# Substitutions in a nanobody against a DUF5615 domain-containing protein

The target, a bacterial DUF5615 domain-containing protein: MKLLLDQNLSHKLIAILESEYPGSRHVRDLQLSRADDDTVWDFAAKNGFAIVSKDADFLNRSLLKWHPPKVIQLCLGNCTTSRIREVLLKERDAIDDFFSRPEESVLILE

The starting nanobody, numbered sequentially along its chain: QVQLVETGGGLVQAGGSLRLSCATSGFTVRHRILGWYRQAPGKERELVASILNPRNTNYADSVKGRFTISRDNAKNTISLEMNSLKPDDTAVYYCNILNGLGGPPENWGQGTQVTVSS

Structure prediction before any mutation:
Amino acid sequence: MKLLLDQNLSHKLIAILESEYPGSRHVRDLQLSRADDDTVWDFAAKNGFAIVSKDADFLNRSLLKWHPPKVIQLCLGNCTTSRIREVLLKERDAIDDFFSRPEESVLILE
Amino acid sequence: QVQLVETGGGLVQAGGSLRLSCATSGFTVRHRILGWYRQAPGKERELVASILNPRNTNYADSVKGRFTISRDNAKNTISLEMNSLKPDDTAVYYCNILNGLGGPPENWGQGTQVTVSS
């Protein structure tokens, strides 16, 4: 499964996540940094990404539109890039299980 | 396989209190938005409370200030504390994952009957 990291997450996460989440990208790497949420949403759906985000914009969009794409909502408060890495690696089994479930569109990580 | 089992319903006088519990298996409650719904005879099922985490809860206007949703991650359960109950709260109560308006039908448990008499 590949992740699309939202603008509010460090692009440095891509190198850190390479072995666990191969093919993952940051919106900056795809020239989507200035794209509106609809464009990022459609790109993720078309290209088989799940969106990872810290703010509620994509969560709320998921509740209205469903998947694809699936959304991983980070509820970590003020957090470091290192903390985000820890959570994404620690919760790998929960994330894999979530991706296997067509009846779910949002996963909460806190 | 997702399973949801609601308990704690019963017959109670108006002004009384009940605590509902939802035992879940097949998923982890701390990773989901969960809700309590209710359905009175002849009416559509309605969301009465939801919880993303302890700091992010939402309530229908009809129950706000009287009902409290909570989550126990260790037991993999959610609960609904219902105070100042009114006859209008009479319904079958269900818990489920909150999947929004665009999702497919959710798995529903049997529910638990709450009956509030005057």

All structures and outcomes described here are computational predictions, not experimental observations.

## Trial 1: Trp31 and His53

With tryptophan in place of His31 (CDR1) and histidine in place of Asn53 (CDR2), the nanobody ranks far lower than the starting design. His31 rests against target Leu107 and shares a backbone hydrogen bond with target Ile108, while Asn53 grazes target Cys75 and Glu110. The variant cannot be placed reliably, so neither substitution can be singled out.

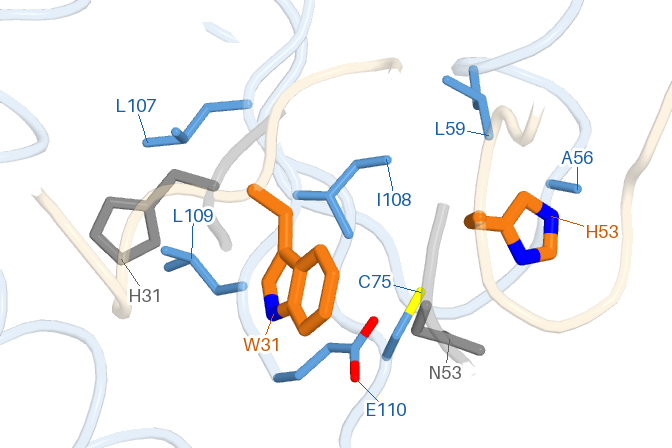
Trp31 and His53 near target Leu107, Ile108 and Glu110, with old side chains gray, new ones orange and target residues blue. The close-ups each come from a single predicted structure, whose polar contacts are dashed; only those that persist from model to model count as bonds in the text.

## Trial 2: Thr99 and Thr103

Threonine in place of both Asn99 and Gly103, in CDR3, ranks lower. Thr99 keeps the contact with target Trp66, and Thr103 presses against a ring that glycine only brushes. Binder Ile33 reaches target Leu59, but binder Arg32 loses its salt bridge to target Asp97, which may offset these gains.

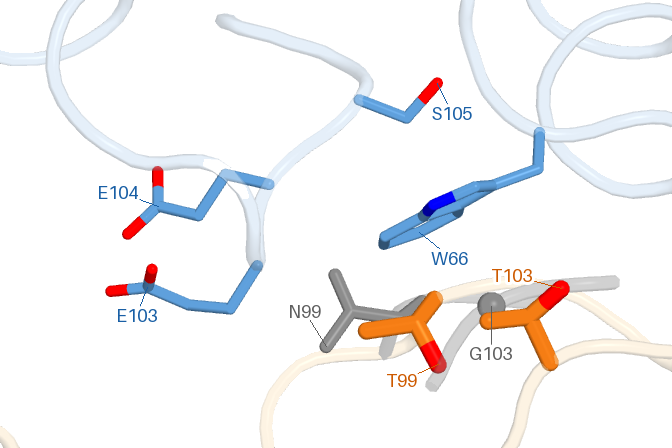
Thr99 and Thr103 with target Trp66, Glu103 and Glu104.

## Trial 3: Ser100

Serine in place of Gly100, in CDR3, lowers the ranking. Glycine skims target Leu63, whereas serine meets target Trp66, and binder Ile33 again reaches target Leu59. The added contacts do not explain the decline; the loop may need glycine's flexibility.

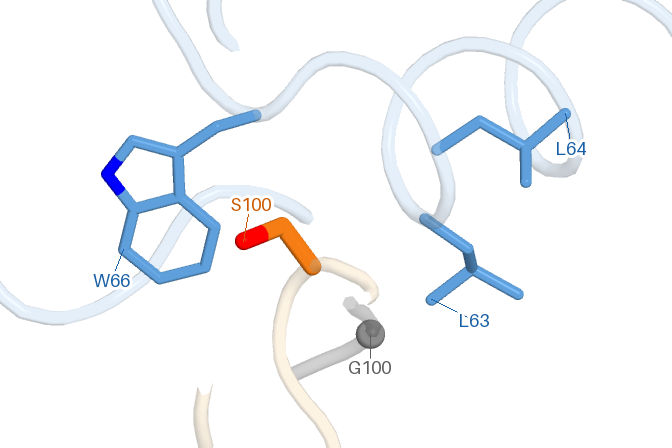
Ser100 with target Leu63, Leu64 and Trp66.

## Trial 4: Met100

Methionine in place of Gly100 ranks far lower. No dependable binding arrangement emerges, suggesting that a long side chain is hard to accommodate where glycine passes target Leu63.

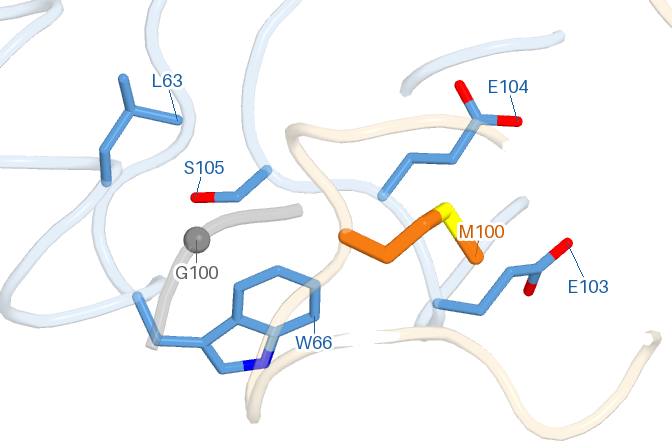
Met100, overlaid on the earlier design's pose, near target Leu63 and Trp66.

## Trial 5: Ser99 and Arg103

Serine in place of Asn99, together with arginine in place of Gly103, ranks higher, and both are carried forward. Contact with target Trp66 lightens at binder position 99 and becomes substantial at 103. Arginine's long, flat-ended side chain suits an aromatic ring, although this trial cannot apportion the credit.

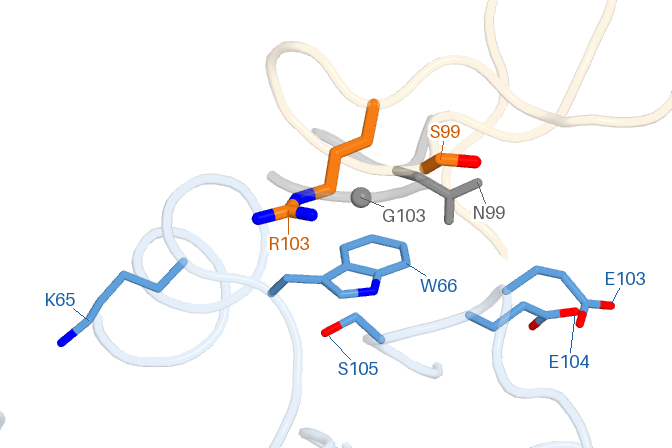
Ser99 and Arg103 with target Lys65, Trp66 and Glu104.

## Trial 6: Tyr102

The ranking rises with tyrosine in place of Gly102, in CDR3, and this becomes the best design so far. Glycine has no lasting contact, whereas tyrosine lies against target Leu64, plausibly covering some of its hydrophobic surface.

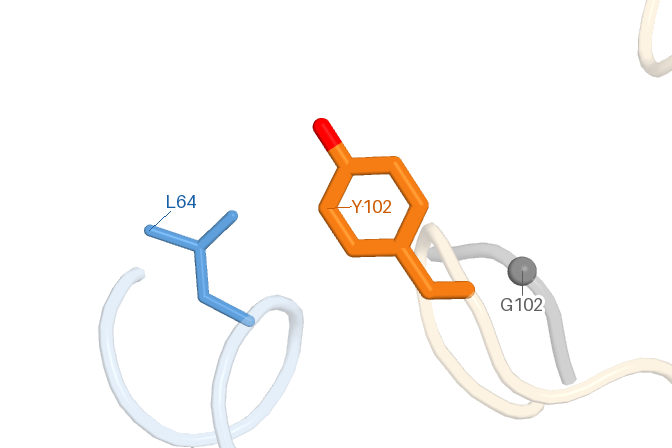
Tyr102 beside target Leu64.

## Trial 7: Ser32

Serine in place of Arg32, in CDR1, ranks far lower. Arginine lies along target Glu104 and forms a salt bridge with it, while serine only grazes target Glu104 and Ile108. That pairing apparently outweighs any repulsion from nearby target Arg101.

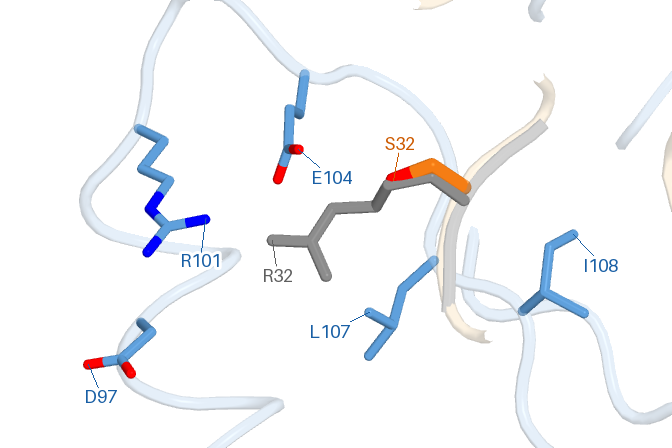
Ser32 with target Arg101, Glu104 and Ile108.

## Trial 8: Asp102

With aspartate in place of Tyr102, the design ranks lower. The contact with target Leu64 disappears, as might be expected of a short, charged side chain. A hydrogen bond gained between binder His31 and the backbone of target Ile108 does not compensate.

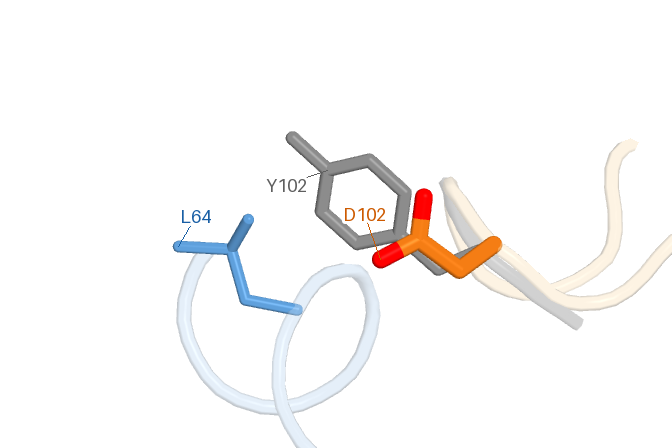
Asp102 and target Leu64.

## Trial 9: Glu101

Glutamate in place of Leu101, in CDR3, also ranks lower. The backbone hydrogen bond to target Leu63 survives, but the packing against target Leu63 and Leu64 is lost. The side chain's hydrophobic character therefore seems to matter in its own right.

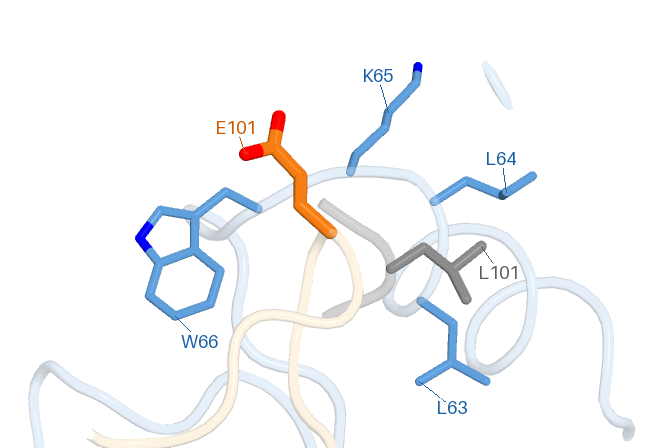
Glu101 with target Leu63 and Leu64, the old binder overlaid on the new pose.

## Trial 10: Val52 and Leu100

Combining valine in place of Leu52 (CDR2) with leucine in place of Gly100 sends the ranking far lower. Valine retains target Ile108 and adds target Leu59. Leu100 contacts the target from Leu63 to Trp66, far more extensively than glycine, but binder Leu101 loses its backbone hydrogen bond to target Leu63. Bulk at position 100 may displace the loop, though valine's part is unresolved.

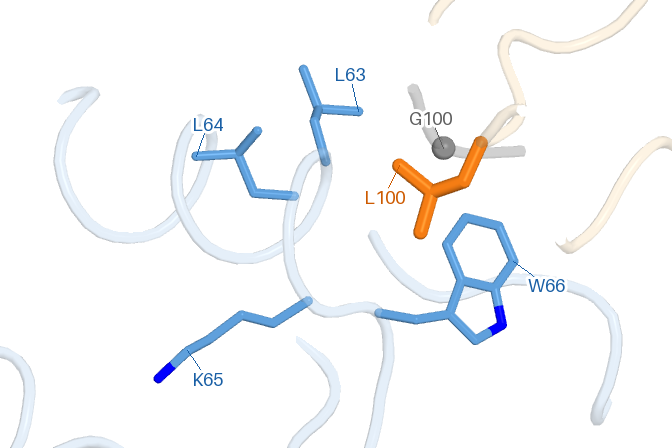
Leu100 with target Leu63, Leu64, Lys65 and Trp66.

## Trial 11: Val102

Valine in place of Tyr102 ranks far lower. It makes no sustained contact with target Leu64, so hydrophobicity alone appears insufficient without tyrosine's reach.

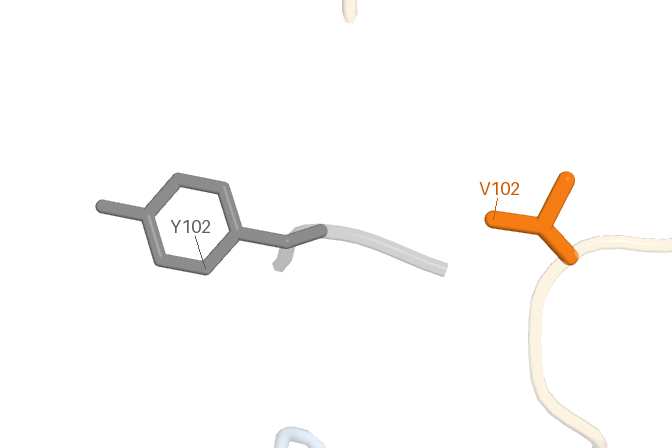
Val102, with the old binder overlaid on the new pose and no target residue near enough to draw.

## Trial 12: Ala98 and Phe101

The design ranks far lower with alanine in place of Leu98 and phenylalanine in place of Leu101, both in CDR3. Ala98, like leucine, skims target Leu63, and Phe101 preserves the backbone bond and packing of Leu101. Binder His31 gains a hydrogen bond to the backbone of target Ile108, while binder Arg32 stops lying against target Glu104. These modest shifts do not readily explain so large a fall.

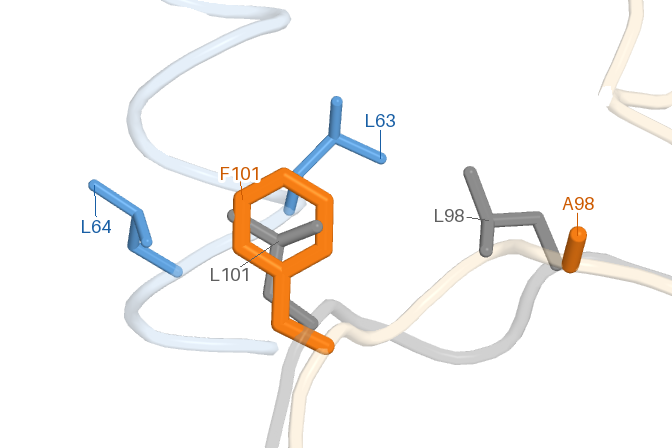
Ala98 and Phe101 with target Leu63 and Leu64.

## Trial 13: Leu103

Leucine in place of Arg103 yields a far lower ranking. Arginine's contact with target Trp66 has no counterpart in the variant, suggesting that its length or its charged, planar tip matters here.

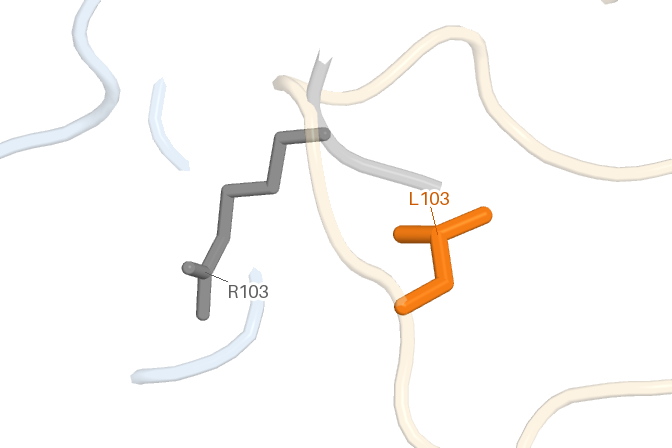
Leu103, with the old binder overlaid on the new pose and no target residue within drawing range.

## Trial 14: Pro102

Proline in place of Tyr102 ranks far lower. It gives up the contact with target Leu64, and its ring may also restrict the loop's backbone.

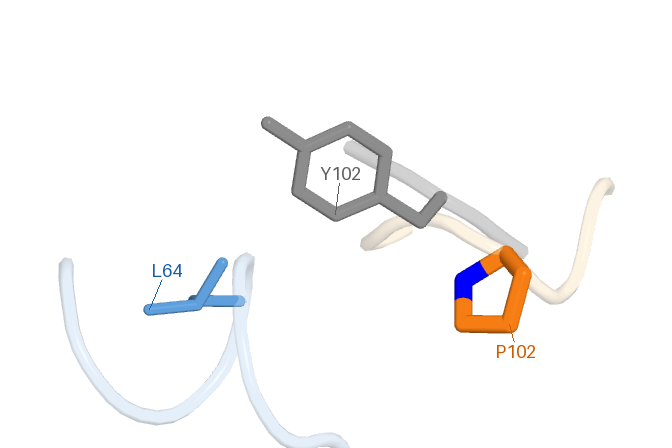
Pro102 and target Leu64.

## Trial 15: Asp26

With aspartate in place of Gly26, in CDR1, the design ranks lower. Glycine's backbone hydrogen bond to target Arg101 vanishes, and no salt bridge replaces it. Binder His31 gains contacts with target Glu91 and Ile108, and binder Leu52 with target Cys75, but framework Arg71 loses its salt bridge to target Glu110. The nanobody seems to settle differently.

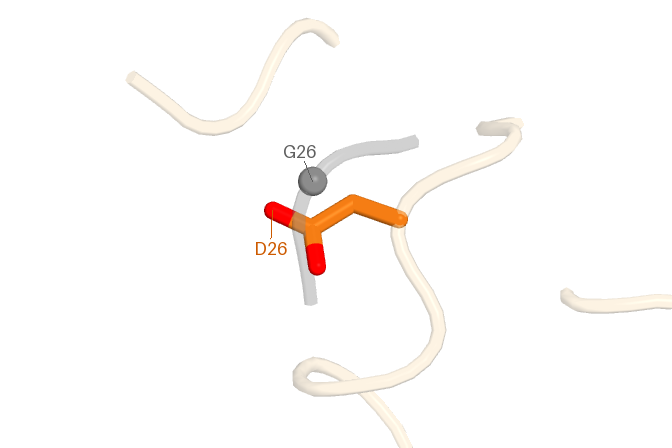
Asp26, with the old binder overlaid on the new pose and no target residue close enough to show.

## Trial 16: Lys102 and Asp103

Lysine in place of Tyr102, paired with aspartate in place of Arg103, ranks far lower. Neither engages the target consistently, so the contacts with target Leu64 and Trp66 are both lost. Either loss could contribute.

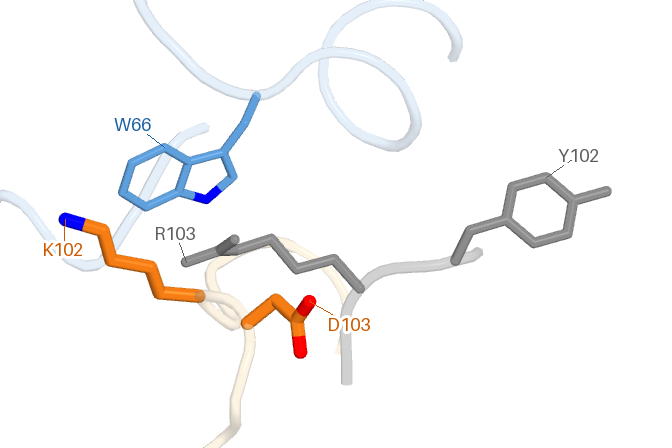
Lys102 and Asp103 with target Trp66, the old binder overlaid on the new pose.

## Trial 17: Tyr99

Tyrosine in place of Ser99 ranks higher than the best design so far and is retained. Serine sits against target Trp66, whereas tyrosine extends to target Glu103 and Glu104. Its ring probably covers more of this target loop, while binder Arg103 still holds target Trp66.

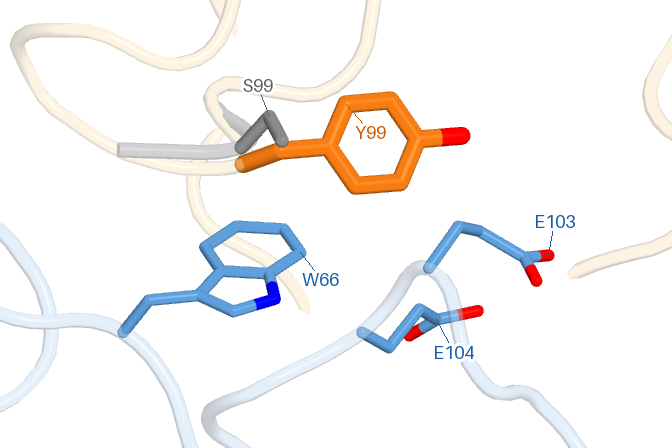
Tyr99 with target Trp66, Glu103 and Glu104.

## The final design

The overall best design has tyrosine in place of Asn99 and Gly102, and arginine in place of Gly103. It ranks far higher than the start, with a confidently predicted interface.

Its sequence: QVQLVETGGGLVQAGGSLRLSCATSGFTVRHRILGWYRQAPGKERELVASILNPRNTNYADSVKGRFTISRDNAKNTISLEMNSLKPDDTAVYYCNILYGLYRPPENWGQGTQVTVSS

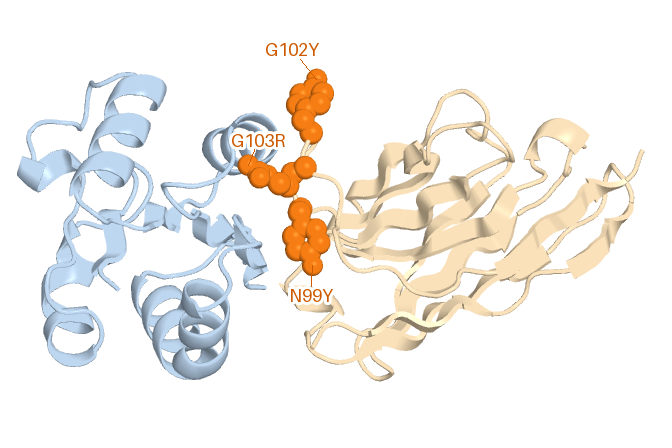
The final complex, with the target pale blue, the binder pale orange and side chains differing from the start as orange spheres.

## What the target asks of a binder

In CDR3, the predictions favor tyrosine at 99 against target Glu103 and Glu104, leucine at 101 against target Leu63 and Leu64, and arginine at 103 against target Trp66. Glycine at 100 may help preserve the neighboring backbone bond to target Leu63. Tyrosine leads the residues tried at 102, although its contact with target Leu64 is not evident in the final model.

In CDR1, they favor Arg32 paired with target Glu104 and Gly26 bonded to target Arg101. The modelled interface also rests on binder His31 along target Leu107 and Ile108, binder Ile33 and Leu52 against target Ile108, and salt bridges from binder Arg30 and Arg71 to target Glu91 and Glu110, respectively, though none of these is tested alone.

The predictions disfavor added side chains at binder position 100, acidic residues at 26, 101 or 102, valine or proline at 102, and shorter replacements for Arg32 or Arg103. Extra contacts are no guarantee of a higher ranking, particularly when an existing salt bridge or backbone bond is lost.